Researcher: The target is an HTH cro/C1-type domain-containing protein from Bacillota, possibly just one domain of it, and the binder is a 74-residue minibinder.

Target: MTDTLEIKKIIRMKGFTLDTLSKKIGISRTSLSYKINNIVEFNAQEIKHIQKILELSNEQRDHIFFAEAVDK

Starting design: SRNEREAKKLIRKIRRAMRQAKRALKKASSPLDARYIKDDTKEQLRDFRQYANRQKIESPELDAVIDESFKALD

Here is the predicted structure of the unmutated complex.
């Protein structure tokens, strides 16, 4: 589960747009948008790549991408 | 059916997005910040609708949840 508002804030602060970030991780802007908005999940490879590009600490990565998931 | 199963997954995800928006609105520091959160949340709802359309997921329940969610942001 991704914290949509937090990751969008960090993307902007680091000088990226969805268009430029999607190109760096190798997916379409539309696919990135769906993943950020929790419509489709990020895979582990994408999370690691985003962590590297945005220079996220492991704590920031966990806070953003592994927010508490409630299934029920 | 697969269609109904997928629609229920989207409904759950929309409700979670709305909960996140409500929490962010409680912490909003200004009316402008609150407007930004609402506008961003509406953009998320449009993405959910677009995704359902592209996947040919047809569900009156999903449509109702999306409409209800838009109204809650007004």
């Amino acid at each position: 589960m991704t914290d949509t508002l937090e990751i969008k804030k960090i993307i902007r602060m680091k000088g990226f747009t969805l268009d430029t970030l999607s190109k760096k991780i190798g997916i379409s802007r539309t696919s990135l948008s769906y993943k950020i908005n929790n419509i489709v999940e990020f895979n582990a490879q994408e999370i690691k790549h985003i962590q590297k590009i945005l220079e996220l600490s492991n704590e920031q990565r966990d806070h953003i991408f592994f927010a508490e998931a409630v299934d029920k | 059916s697969r269609n109904e199963r997928e629609a229920k997954k989207l409904i759950r995800k929309i409700r979670r997005a709305m909960r996140q928006a409500k929490r962010a609105l409680k912490k909003a520091s200004s009316p402008l910040d609150a407007r930004y959160i609402k506008d961003d949340t509406k953009e998320q709802l449009r993405d959910f609708r677009q995704y359902a359309n592209r996947q040919k997921i047809e569900s009156p329940e999903l449509d109702a949840v999306i409409d209800e969610s838009f109204k809650a942001l007004d």

How does the binder sit?

Modeller: Mostly on its second helix. There, D40 pairs with target K8 and packs against L5, while Q44 rests on target T4 and N37. Binder D47 hydrogen-bonds to target S33 and N37, and binder Q50 and R54 to target Y34. Binder F48 and Y51 cover target I39, with Y51 also reaching Y34 and V40. From the first helix, K13 and R16 bond to the backbone of target I39 and E68.

These structures and all changes in binding are computed, not measured. Each round builds on the reference, the best design so far, which only an improvement replaces.

Researcher: What happens with R to F at position 12, R to K at position 16 and R to K at position 54?

Modeller: Predicted affinity falls sharply, and the binder has no reliable placement. Binder R12 has no lasting contact to lose, but R16 touches target M1 and E68, and R54 bonds to target Y34. Lysine keeps the charge with less reach and fewer hydrogen-bond donors, which may matter, though no single mutation can be blamed.

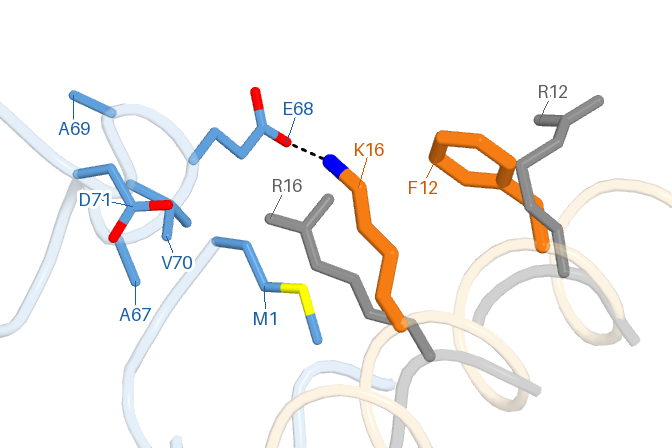
R to K at position 16 and R to F at position 12 near target M1 and A67 to D71, with old side chains gray, new ones orange and target residues blue. Here and below, any dashes link polar atoms that lie close in one sampled model; only those that persist from model to model count as bonds in the text.

Researcher: And E to I at position 43, in the second helix?

Modeller: The modelled interaction gets much weaker. Binder E43 only grazes target K8, yet with isoleucine no convincing complex emerges. An acid may suit that lysine's neighbourhood better than a hydrocarbon does, but such light contact hardly explains the size of the loss.

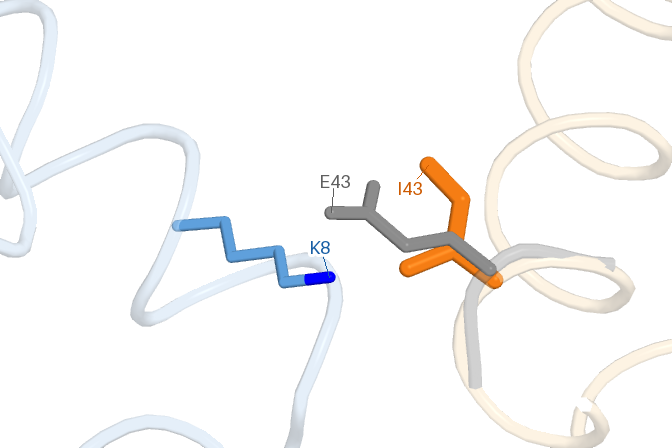
E to I at position 43, beside target K8.

Researcher: How about R to A at position 16, R to K at position 19 and R to K at position 54?

Modeller: That is a poorer predicted binder. Binder A16 still meets target M1 but cannot bond to the E68 backbone. Binder K54 merely brushes target T30 and Y34, giving up the arginine's hydrogen bond, and K19 adds only a faint touch on target A69. The lost bonds are plausible causes, though neither is isolated.

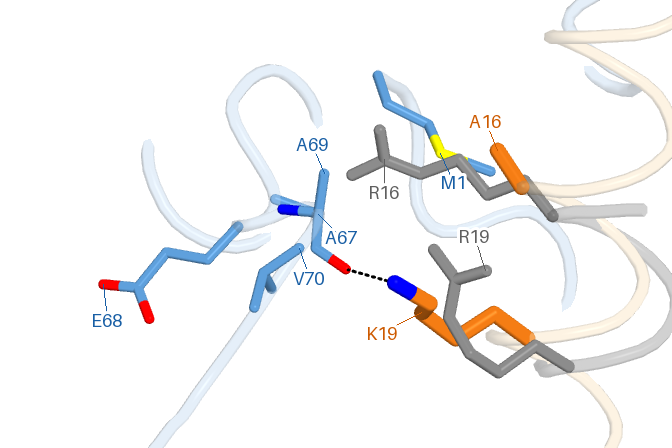
R to A at position 16 and R to K at position 19, near target M1, E68 and A69.

Researcher: What does Q to K at position 20 do?

Modeller: It is expected to reduce affinity greatly. Binder Q20, in the first helix, skims target M1, T2 and N38, and the lysine variant finds no dependable pose. Perhaps a long, positive side chain fits badly near the target's amino terminus.

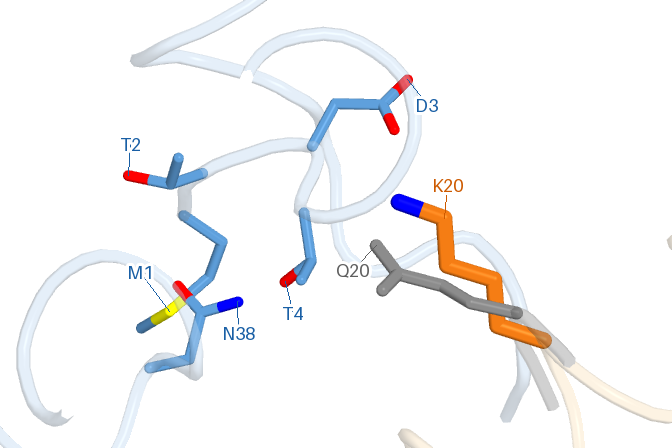
Q to K at position 20, with target M1 to T4 and N38.

Researcher: And Q to D at position 50?

Modeller: The modelled interaction gets stronger, making this the new reference. Binder D50 keeps the hydrogen bond to target Y34, and elsewhere binder E43 forms a salt bridge with target K8. A carboxylate is a good acceptor for a tyrosine hydroxyl, and the shorter side chain may let the helix settle differently.

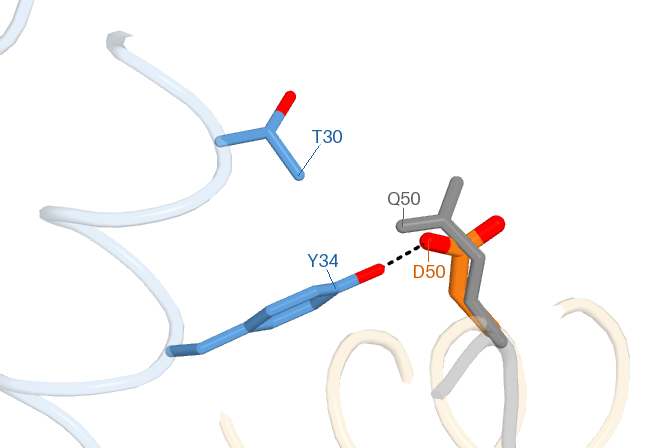
Q to D at position 50, near target T30 and Y34.

Researcher: What about Q to A at position 20?

Modeller: Predicted affinity rises, and the reference takes on A20 alongside D50. The glutamine here only brushes target E68, and alanine makes no lasting contact, so contacts don't explain the gain. Given the lysine result, a small, helix-favouring residue may simply suit this edge.

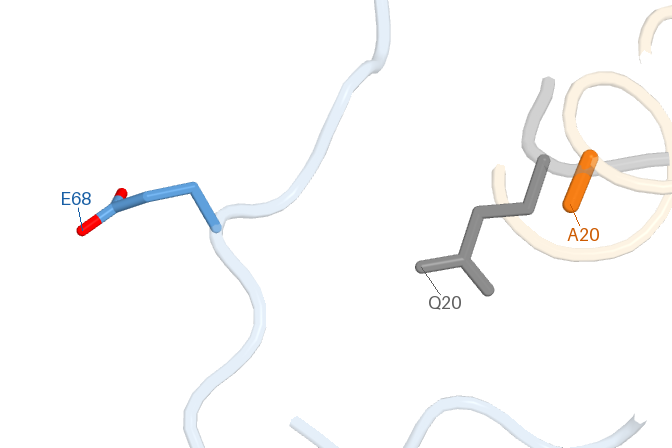
Q to A at position 20, near target E68.

Researcher: How do Y to F at position 36, D to V at position 40 and I to V at position 57 fare together?

Modeller: They are expected to enhance affinity, and all three join the reference. Binder Y36 hydrogen-bonds to target R12, whereas F36 lies against target K8, K9 and R12. Binder V40 gives up the salt bridge to target K8 but still packs against it and L5. Binder Q44 gains a bond to the target N37 backbone, and loop position 57 stays out of contact. Lysine and arginine have long hydrocarbon stems that may welcome nonpolar partners, but the credit belongs to the set.

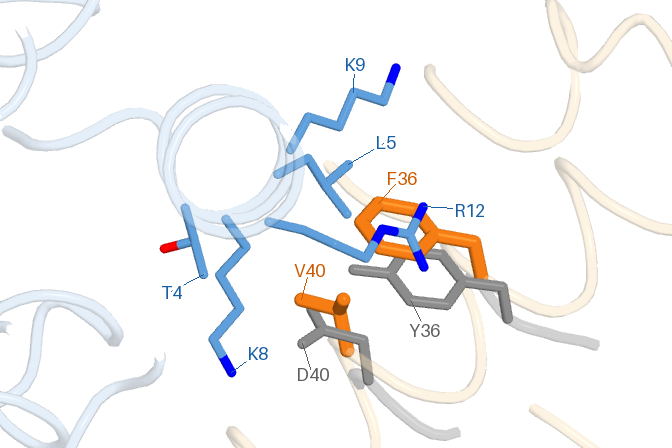
Y to F at position 36 and D to V at position 40, with target L5, K8, K9 and R12.

Researcher: What comes of R to I at position 16, V to I at position 40 and D to G at position 50?

Modeller: The combination is expected to hurt. Both isoleucines keep their predecessors' contacts, position 16 with target M1 and position 40 with target L5 and K8. Binder G50 loses the hydrogen bond to target Y34, and glycine tends to loosen helices, so it is a reasonable but unproven suspect.

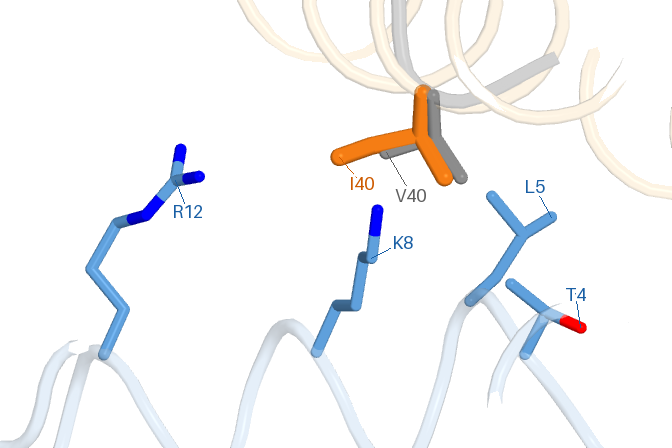
V to I at position 40, with target T4, L5, K8 and R12.

Researcher: And Y to V at position 51?

Modeller: Predicted affinity falls. The binder's tyrosine spans target Y34, I39 and V40, while valine reaches only Y34 and I39. It is probably too small to cover this hydrophobic patch.

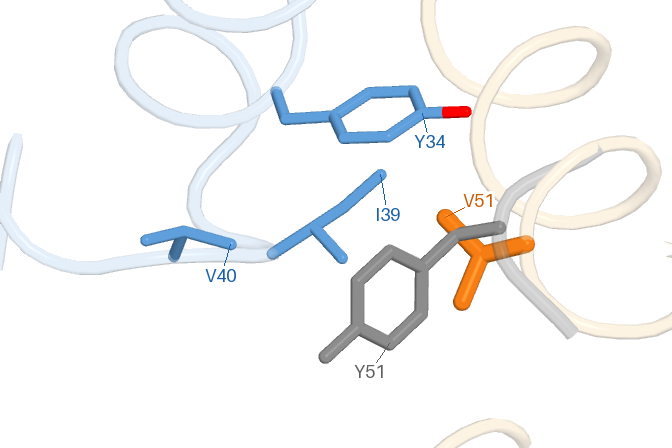
Y to V at position 51, facing target Y34, I39 and V40.

Researcher: What about D to Q at position 74?

Modeller: The modelled interaction is essentially unchanged, so the reference stands. This is the binder's carboxy-terminal residue, and neither side chain engages the target.

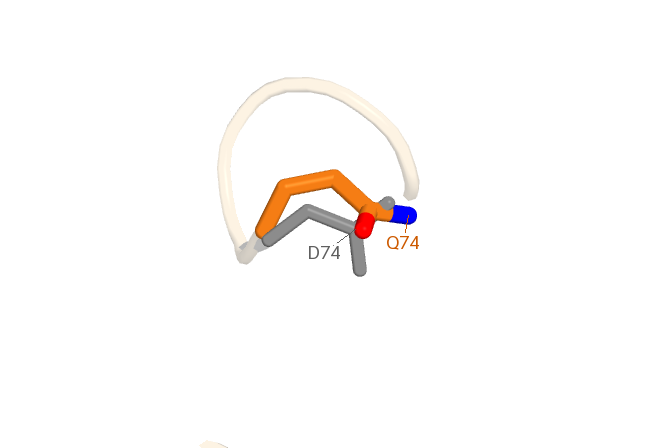
D to Q at position 74, with no target residue close enough to draw.

Researcher: How does F to Q at position 48 do?

Modeller: It gives a far poorer predicted binder. Glutamine still touches target I39, but binder Q44 loses its bond to the target N37 backbone and binder Y51 slips off target V40. New contacts between binder K13 and target N38 don't compensate. The ring probably gives I39 a nonpolar partner and steadies neighbouring contacts as an amide cannot.

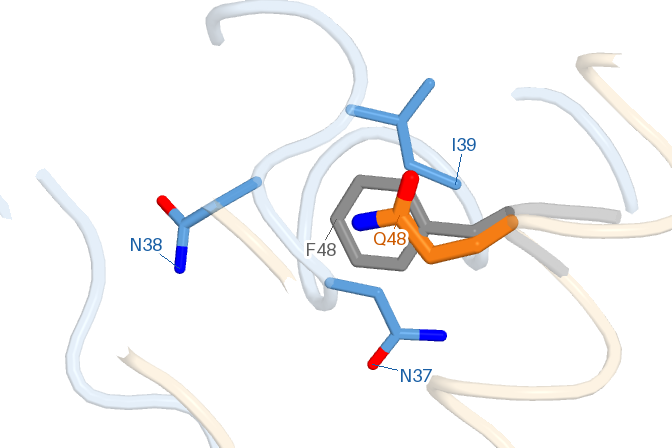
F to Q at position 48, beside target N37, N38 and I39.

Researcher: And K to A at position 71?

Modeller: Predicted affinity holds about level, and the mutation is not kept. The position lies in the binder's third helix, where neither residue has a steady partner on the target.

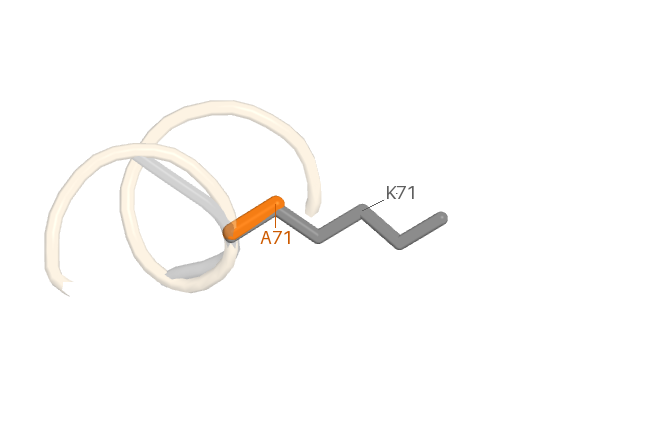
K to A at position 71, with no target residue within drawing range.

Researcher: What does K to R at position 22 do?

Modeller: It is expected neither to help nor to hurt, so the lysine stays. The swap preserves the charge at a first-helix position outside the interface.

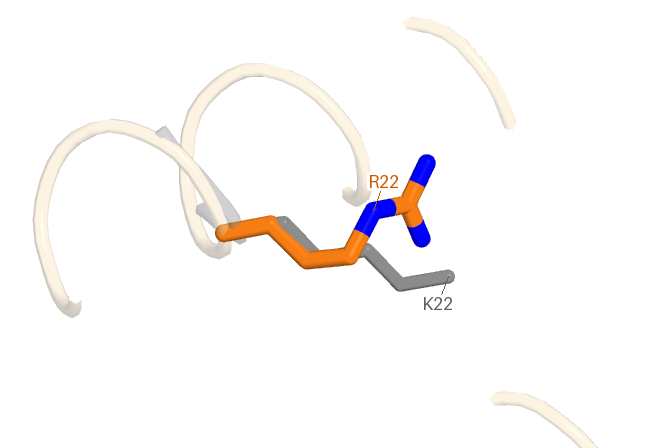
K to R at position 22, with no target residue near enough to show.

Researcher: How about R to A at position 16, V to M at position 40 and R to I at position 54?

Modeller: The modelled interaction weakens drastically, leaving no trustworthy pose. In the reference, these positions meet target M1, the L5 and K8 pair, and Y34, respectively. Isoleucine cannot make R54's hydrogen bond, and methionine may crowd its site. Every set that replaces binder R16 has a poorer prediction, but it never changes alone.

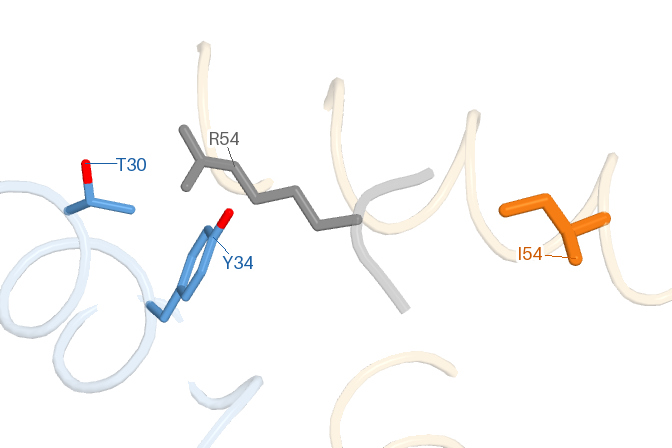
R to I at position 54 near target T30 and Y34, with the variant laid onto the reference pose.

Researcher: And Y to P at position 51?

Modeller: Predicted affinity drops steeply. Proline loses the tyrosine's hold on target Y34, I39 and V40, and may also distort the helix. Binder D47 now meets target I39 and binder K13 bonds to the target N38 backbone, apparently without making up the loss.

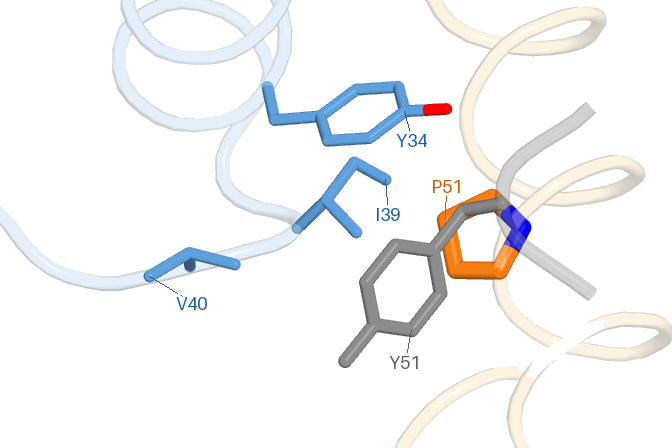
Y to P at position 51, with target Y34, I39 and V40.

Researcher: What happens with Q to H at position 44?

Modeller: That is expected to hurt badly. Histidine keeps the packing on target T4 and N37 and the bond to the N37 backbone, but loses the hydrogen bond to T4. Binder Y51 also leaves target V40, while binder K13 picks up the target N38 backbone. A rigid ring may be unable to serve both partners as the flexible amide does.

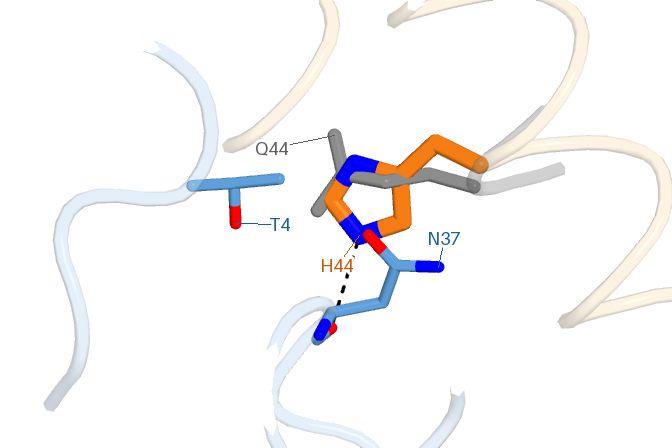
Q to H at position 44, near target T4 and N37.

Researcher: And V to Q at position 40?

Modeller: Predicted affinity barely moves, so valine remains. Glutamine gives up target L5 but hydrogen-bonds to target K8 through both side chain and backbone. Binder R16 gains a salt bridge with target D71, and binder E43 bonds to target S33 and N37. The added polar contacts may just offset the lost packing.

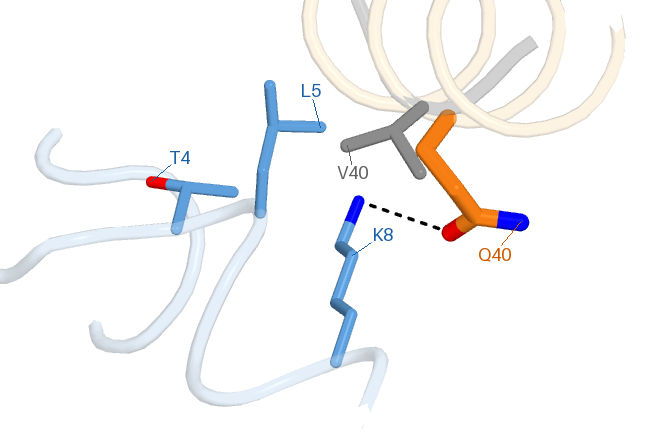
V to Q at position 40, with target T4, L5 and K8.

Researcher: What about Y to R at position 51?

Modeller: The modelled interaction becomes far weaker. Arginine touches target Y34 and I39 but misses V40, and binder R54 loses its bond to Y34, although binder D47 gains contact with I39. Length seems no substitute for an aromatic face, and a charge probably suits this patch poorly.

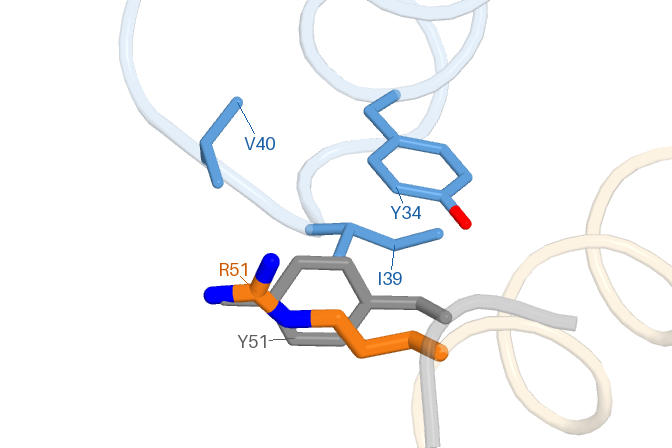
Y to R at position 51, against target Y34, I39 and V40.

Researcher: Where does that leave the design?

Modeller: The best overall is the reference from round seven, carrying A20, F36, V40, D50 and V57. It is a far better predicted binder than the start, with a confidently modelled interface.

Final design: SRNEREAKKLIRKIRRAMRAAKRALKKASSPLDARFIKDVTKEQLRDFRDYANRQKVESPELDAVIDESFKALD

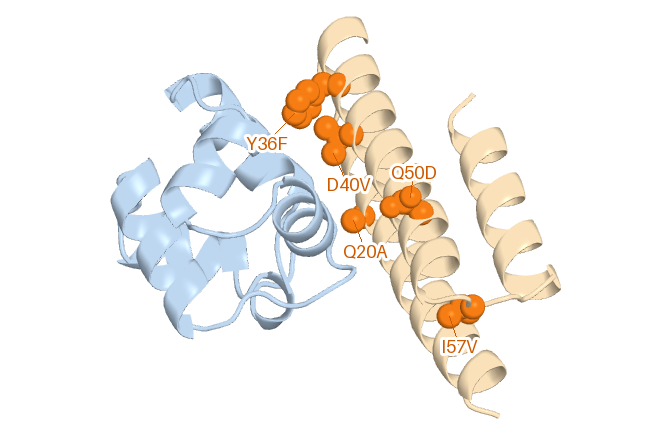
The final complex, with the target pale blue, the binder pale orange and side chains that differ from the start as orange spheres.

Researcher: So what does this target want from a binder?

Modeller: The predictions favor a helix with aromatics at positions 48 and 51, covering target I39 and, from 51, Y34 and V40. They favor glutamine at 44 for target T4 and N37, glutamate at 43 for target K8, and aspartate at 50 for target Y34. Binder K13, R16, D47 and R54 supply further contacts, though none is tested alone.

Around target L5, K8, K9 and R12, binder F36, I37 and V40 provide nonpolar packing, with glutamine an even trade at 40. Position 20 does best small, and the swaps at 22, 71 and 74 matter little. The predictions argue against lysine at 20, isoleucine at 43, histidine at 44, glutamine at 48, and a small, charged or helix-breaking residue at 51.